# Mutational analysis of a minibinder against a transglutaminase-like protein

The target is a transglutaminase-like domain-containing protein from Chloroflexota.

Target sequence: MGKLLFMLETESQRRGLIQPGQDIDAKAAFALVRDMPYQRASSRAPEAVIQEWRGTCSGKHYLLDRIFEEEGMESKVIMCTHRFTEETTANYPSELREVVARGPVPDVHTYVRLKTDAGWMTVDATWPAKTEPLGMTVNS

Starting binder sequence: QTLEEAARLFRSYLGRIAGGEDDDDPDFDDPVYAKLFRLALRSPGVYAIEANADESDLSRLRPAPAIYQ

The predicted pose of the binder on its target:
């Protein structure tokens, strides 16, 4: 078990999110990180994200990439450009849709590509499960 | 309203809805991120790069297929 996975396990237990003595694997680590509040930590450092229990797409995905690599997996952090549009934000709250109604909103998104036996897959832990009713895409 | 102002406003609303605060964004301390954000301001295309790439390796930037694929 790598250092960051152990730190995540320890902090998860302290917060009552897992049972005492429960070991977590990479799939459980994904779910724990995904369900952290979507908020900036004091920095993107993985230790800060774990300790403060919050992250945006960048903080969450740099943490997951490091956890995967410490566990002997092959992963990459990807940054991509995109724009929020009326079409892509149709299910968002009205405050966000009003901004997009004035024109597309540019953004840079950070996510992870993870190598599996079936090839490369996208890992995106951005949105906590509790934000799904707000129109956010929640992955499992 | 400029594209940069729209992006800033959107991030502020998004943060409020998600329960966060509007703070300095540590991503802008990353020169690769900052260059990609400037590209997003200029171009509607979807472009991707590995985040651990050297800043000098931005020549490897390429169009991504439809969002996040």
């Amino acid at each position: 078990m790598g250092k960051l996975l152990f730190m995540l396990e320890t902090e998860s237990q302290r917060r009552g999110l897992i049972q005492p003595g429960q070991d977590i694997d990479a799939k459980a680590a994904f779910a724990l990180v995904r369900d952290m509040p979507y908020q900036r930590a004091s920095s993107r450092a993985p230790e800060a994200v774990i300790q403060e229990w919050r992250g945006t797409c960048s903080g969450k995905h740099y943490l997951l990439d490091r956890i995967f690599e410490e566990e002997g997996m092959e992963s990459k952090v990807i940054m991509c450009t995109h724009r929020f549009t009326e079409e892509t934000t149709a299910n968002y709250p009205s405050e966000l849709r009003e901004v997009v109604a004035r024109g597309p909103v540019p953004d840079v998104h950070t996510y992870v590509r993870l190598k599996t036996d079936a090839g490369w897959m996208t890992v995106d832990a951005t949105w906590p499960a509790k934000t799904e009713p707000l129109g956010m895409t929640v992955n499992s | 309203q400029t594209l940069e102002e729209a992006a800033r406003l959107f991030r502020s609303y998004l943060g409020r809805i998600a329960g966060g605060e509007d703070d300095d964004d540590p991503d802008f301390d990353d020169p690769v991120y900052a260059k990609l954000f400037r590209l997003a301001l200029r171009s509607p295309g979807v472009y991707a790069i590995e985040a651990n790439a050297d800043e000098s390796d931005l020549s490897r930037l390429r169009p991504a297929p439809a969002i996040y694929q």

All structures here are predicted, and every binding outcome is computed from their interfaces rather than measured.

## 1. Y13L

With Y13L, predicted binding to the target gets better. In the binder's first helix, Tyr13 packs against the target's Glu95, Leu96 and Val99, whereas leucine only grazes them. A compact aliphatic side chain may fit this largely nonpolar helical surface more easily, although the lighter contact does not itself explain the gain. This variant becomes the parent.

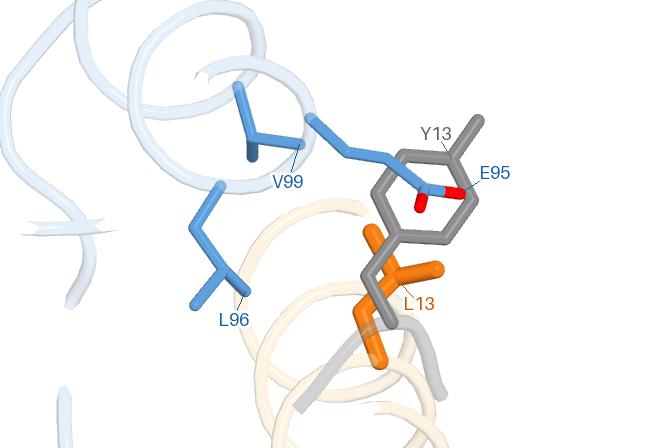
Y13L beside target Glu95, Leu96 and Val99, with the old side chain gray, the new one orange and target residues blue. Only one of the repeated predictions is pictured each time, with dashes for its possible hydrogen bonds; the text goes by what most predictions agree on, which may be fewer bonds.

## 2. D22N

In this binder, D22N does not appreciably alter predicted binding. Asp22, in a binder loop, forms a salt bridge with the target's Arg40. The neutral asparagine still rests against Arg40 and hydrogen-bonds to its backbone instead, suggesting that the charge is dispensable. The parent is kept.

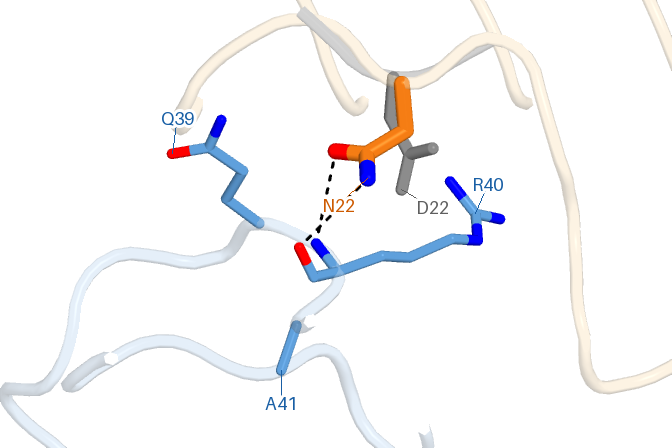
D22N with target Gln39, Arg40 and Ala41.

## 3. E21D

The binder with E21D should bind about as avidly as the parent. The backbone of loop residue Glu21 hydrogen-bonds to the target's Gln39, and the shorter aspartate reaches the same partner through its side chain. One polar contact apparently substitutes for another, and the parent stands.

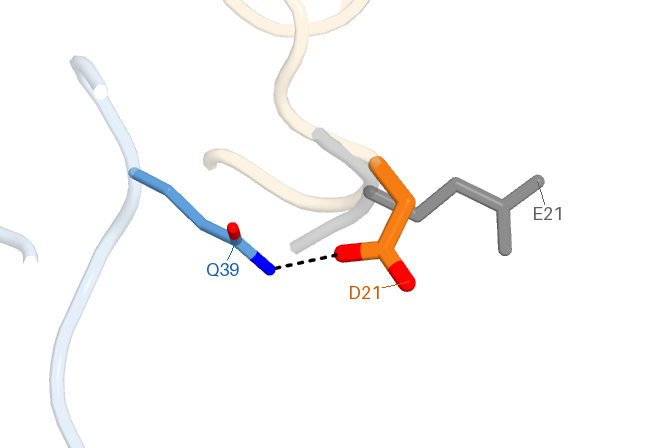
E21D with target Gln39.

## 4. I49L and I67A

When it comes to I49L with I67A, modelled binding stays about where it was. Binder residue 49 pairs with the target's Met79 through a strand backbone hydrogen bond, which leucine preserves. Near the binder's C-terminus, alanine gives up only the faint contact of Ile67 with the target's Thr122. Neither mutation is retained.

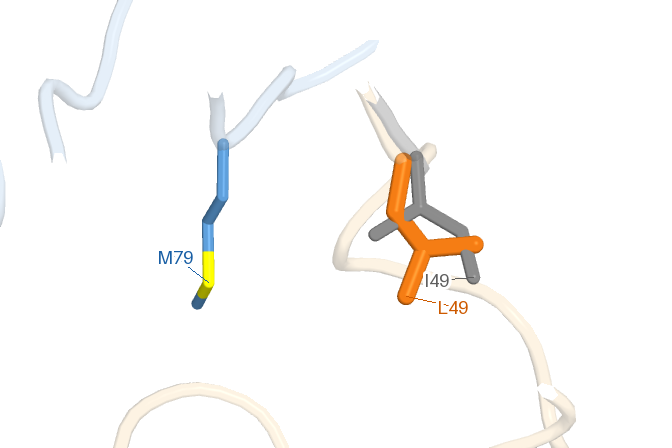
I49L with target Met79.

## 5. I17D and I67M

Together, I17D and I67M leave predicted binding essentially unaltered. In the first helix, Ile17 lies against the target's Glu95 and Leu96, while aspartate instead forms a salt bridge with the target's Arg40, which binder Asp22 relinquishes. Met67 settles more fully against the target's Thr122. These gains and losses may cancel, and the parent is unchanged.

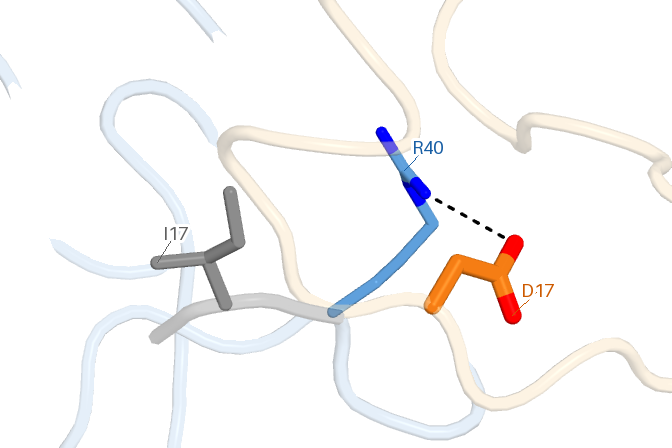
I17D with target Arg40, the old binder superimposed on the new pose.

## 6. Y33E and N52D

The binder with Y33E and N52D is expected to bind more avidly than the parent. Tyr33, in the second helix, packs against the target's Met79 and Val108. Glutamate keeps the Met79 contact and hydrogen-bonds to the target's Thr110, a suitable partner for a carboxylate. Binder residue 52 makes no stable contact in either form.

The binder's acidic loop also rearranges, with Asp29 replacing Asp22 in the salt bridge to the target's Arg40. The gain cannot be assigned to either mutation alone, and both enter the new parent.

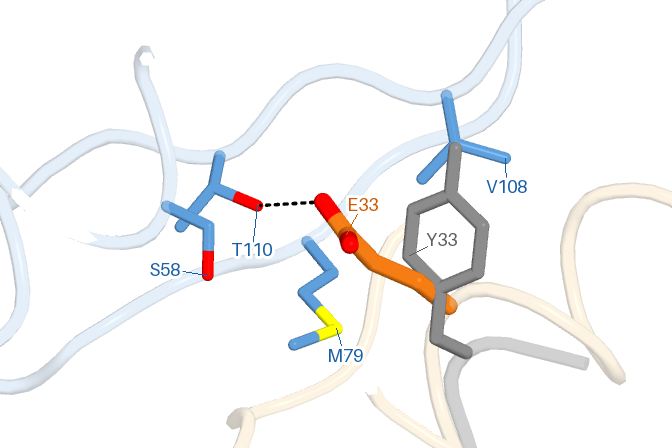
Y33E with target Ser58, Met79, Val108 and Thr110.

## 7. I67V

As for I67V, predicted binding stays roughly level. Isoleucine and valine both merely brush the target's Thr122, so removing one carbon from this binder loop residue probably costs little. The parent is kept.

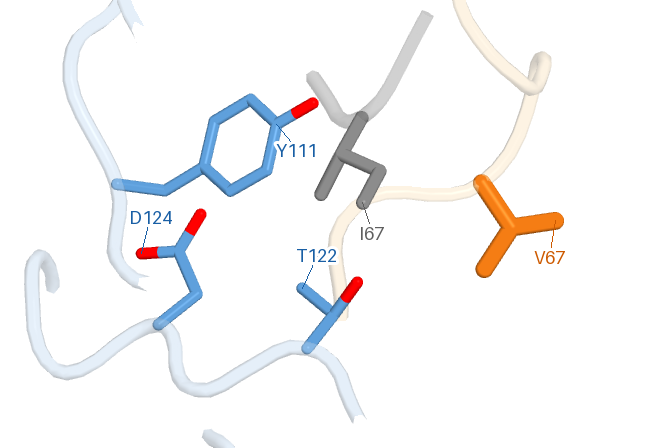
I67V with target Tyr111, Thr122 and Asp124.

## 8. L41A and I67V

In this binder, L41A with I67V reduces predicted binding. At the end of the second helix, Ala41 retains the backbone hydrogen bond of Leu41 to the target's Arg83 and its packing against the target's Pro106. Val67 makes no stable contact. Elsewhere, binder Ala7 leaves Pro106 and binder Asp29 loses its salt bridge to the target's Arg40. Since I67V alone is neutral, L41A is the likelier cause. Both are discarded.

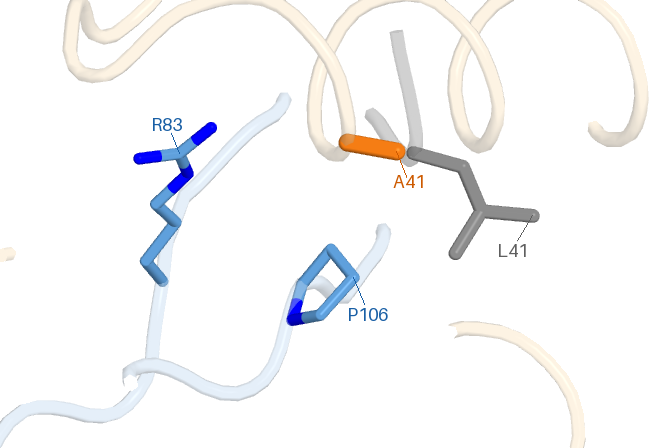
L41A with target Arg83 and Pro106.

## 9. Y68L and Q69F

The binder with Y68L and Q69F should bind more avidly than the parent. At the binder's C-terminus, Tyr68 packs against the target's His82, and Gln69 has no stable partner. After mutation, Leu68 only skims the target's Thr137, but Phe69 nestles among the target's His82, Phe84, His109 and Trp127. Such an aromatic cluster suits a phenyl ring, which plausibly explains the gain, although the mutations are not separated. Both pass into the new parent.

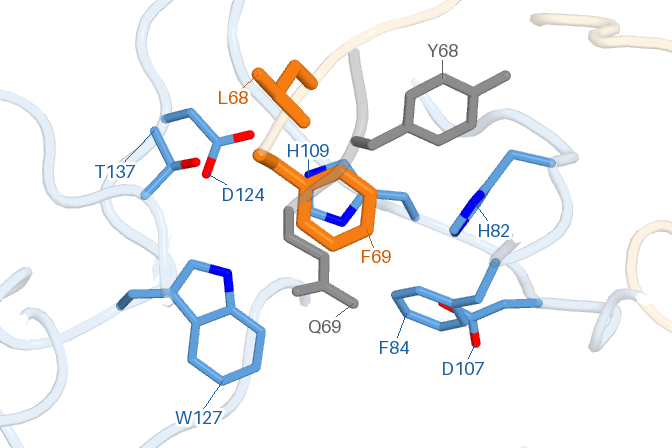
Q69F and Y68L with target His82, Phe84, Asp107, His109, Asp124, Trp127 and Thr137.

## 10. L68F and F69Q

With L68F and F69Q, modelled binding gets worse. Binder Phe68 packs against the target's Tyr111, but the polar Gln69 abandons the aromatic cluster. A ring at position 68 thus seems unable to replace one at position 69. The parent is retained.

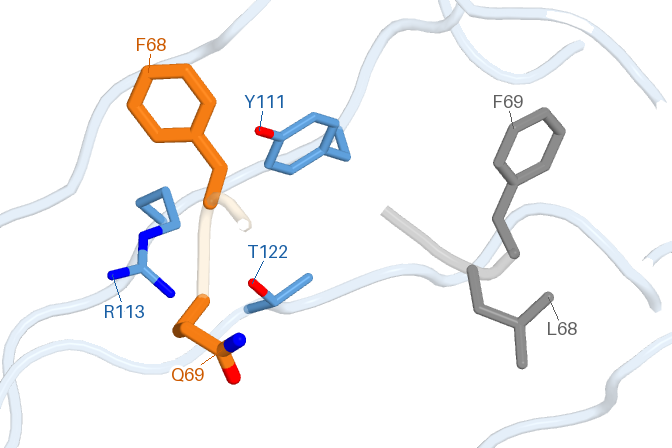
F69Q and L68F with target Tyr111, Arg113 and Thr122, the old binder superimposed on the new pose.

## 11. L41A

On its own, L41A reduces predicted binding. Binder Ala41 again keeps the contacts with the target's Arg83 and Pro106, so local partners do not explain the decline. Farther away, binder Leu9 and Phe28 lose their packing against the target's Val99 and Val108, respectively. The bulk of leucine may help position the binder's helices. The mutation is discarded.

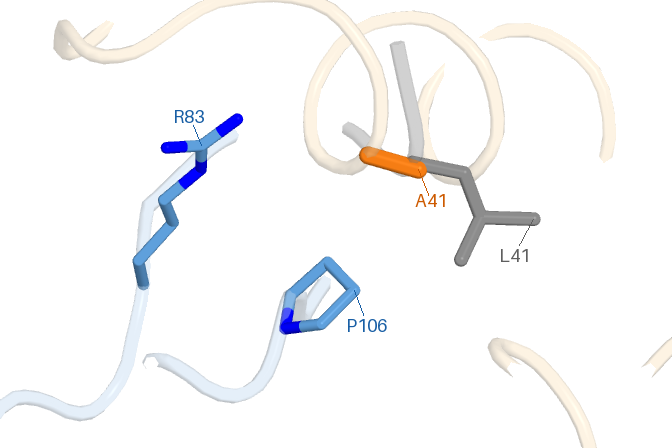
L41A with target Arg83 and Pro106.

## 12. S56R and F69Q

The binder with S56R and F69Q is expected to bind less avidly than the parent. Binder loop residue 56 has no stable target contact as serine or arginine, while Gln69 again vacates the aromatic cluster. Both trials containing F69Q fare worse, which implicates the lost ring without isolating it. The parent stands.

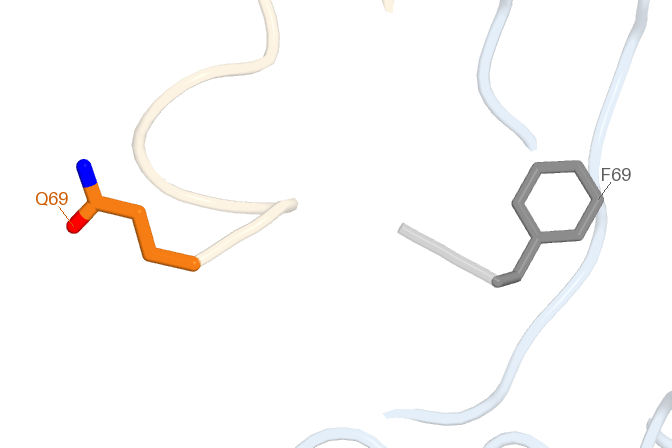
F69Q, with the old binder superimposed on the new pose and no target residue near enough to draw.

## 13. R11I and I49V

When it comes to R11I with I49V, predicted binding gets worse. In the first helix, both Arg11 and Ile11 only graze the target's Asp107, although isoleucine removes a complementary charge. Val49 preserves the backbone pairing with the target's Met79. Elsewhere, binder Phe28 and Asp29 lose their respective contacts with the target's Val108 and Arg40. The responsible mutation is unclear, and neither is kept.

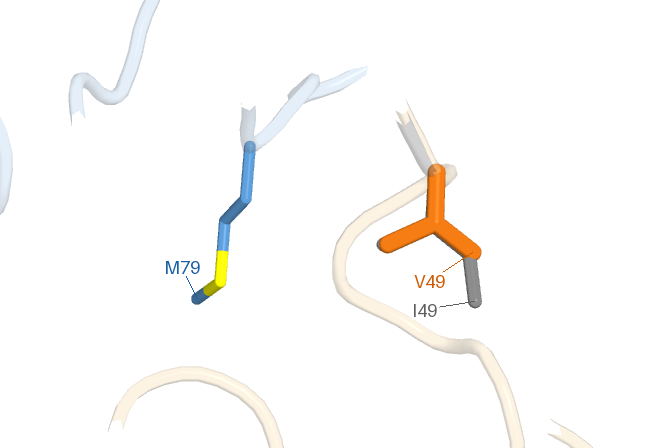
I49V with target Met79.

## 14. E33M and F37L

In this binder, E33M with F37L greatly reduces predicted binding. Both lie in the second helix. Glu33 packs against the target's Met79, whereas methionine shifts to Val108. Leu37 keeps the contacts of Phe37 with the target's Pro106 and Val108 and adds Asp107.

Binder Leu9, Phe10 and Phe28 meanwhile lose contact with the target's Val99, Tyr92 and Val108, respectively. Replacing an aromatic ring and a charge together may disturb how the helices sit, but their contributions cannot be separated. The parent is retained.

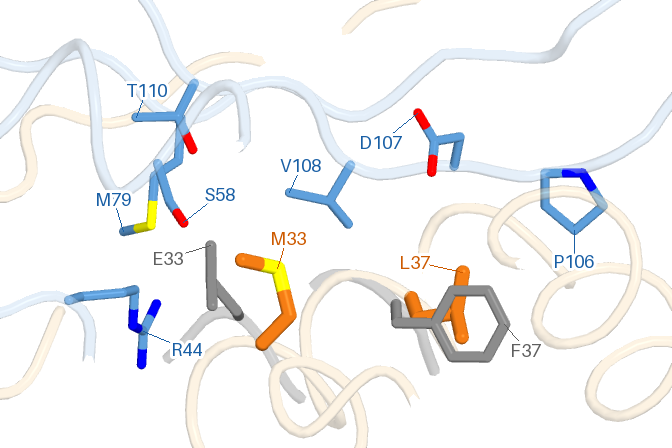
E33M and F37L with target Arg44, Ser58, Met79, Pro106, Asp107, Val108 and Thr110.

## 15. I67V

The binder with I67V should bind about as avidly as the parent. Binder Ile67 now packs against the target's Tyr111, and valine does likewise, so the extra carbon again appears unnecessary. The mutation is not adopted.

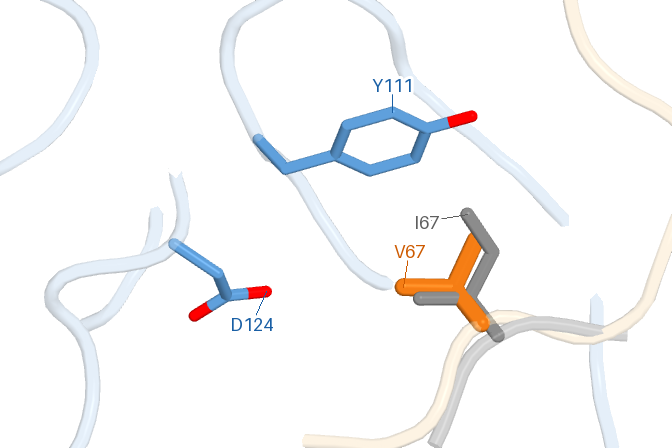
I67V with target Tyr111 and Asp124.

## 16. E21L and I49F

With E21L and I49F, modelled binding gets worse. Binder Leu21 rests against the target's Gln39 as glutamate does, and Phe49 maintains the backbone bond to the target's Met79. Elsewhere, binder Leu13, Phe28 and Ala40 lose packing against the target's Glu95, Val108 and Pro106, respectively. A bulkier strand residue or a less polar loop could be responsible. Both mutations are discarded.

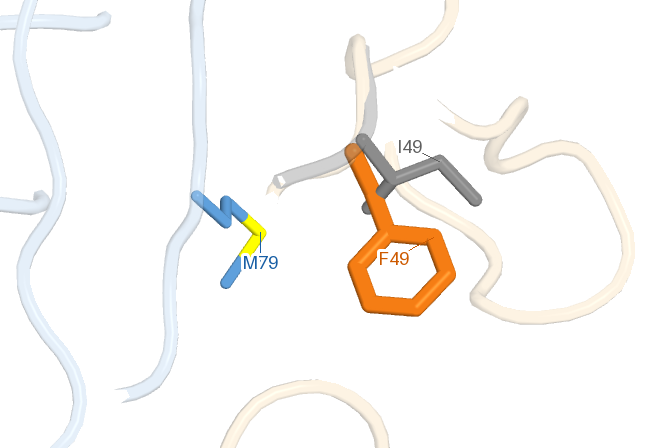
I49F with target Met79.

## The resulting design

The best design arises in trial 9 and carries Y13L, Y33E, N52D, Y68L and Q69F. Its interface is confidently modelled, and it is predicted to bind far better than the starting binder.

Final binder sequence: QTLEEAARLFRSLLGRIAGGEDDDDPDFDDPVEAKLFRLALRSPGVYAIEADADESDLSRLRPAPAILF

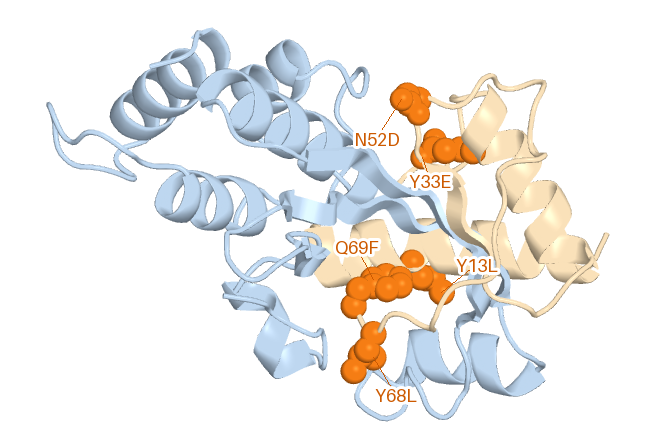
The final complex, with the target pale blue, the binder pale orange and side chains that differ from the start as orange spheres.

## What the predictions favor

The predictions favor nonpolar packing by both binder helices. Phe10, Leu13 and Leu14 cover the target surface around Phe84, Leu96 and Val99, with leucine preferred to tyrosine at position 13. Leu36, Phe37 and Leu41 cover the target's Met79, Thr81, Pro106 and Val108. Binder residues 47, 49 and 51 pair through their backbones with the target's Thr81, Met79 and Val77.

At binder position 69, the models favor an aromatic ring among the target's His82, Phe84, His109 and Trp127. Acidic binder residues 29, 30 and 50 complement the target's Arg40, Arg44 and Lys76, and glutamate is accommodated at position 33. Binder positions 21 and 22 tolerate conservative polar changes, and position 67 accepts several nonpolar side chains.

The predictions disfavor shrinking Leu41 to alanine, returning Phe69 to glutamine and, most strongly, combining E33M with F37L. Valine and phenylalanine at binder position 49 also warrant caution, although each appears only alongside another mutation.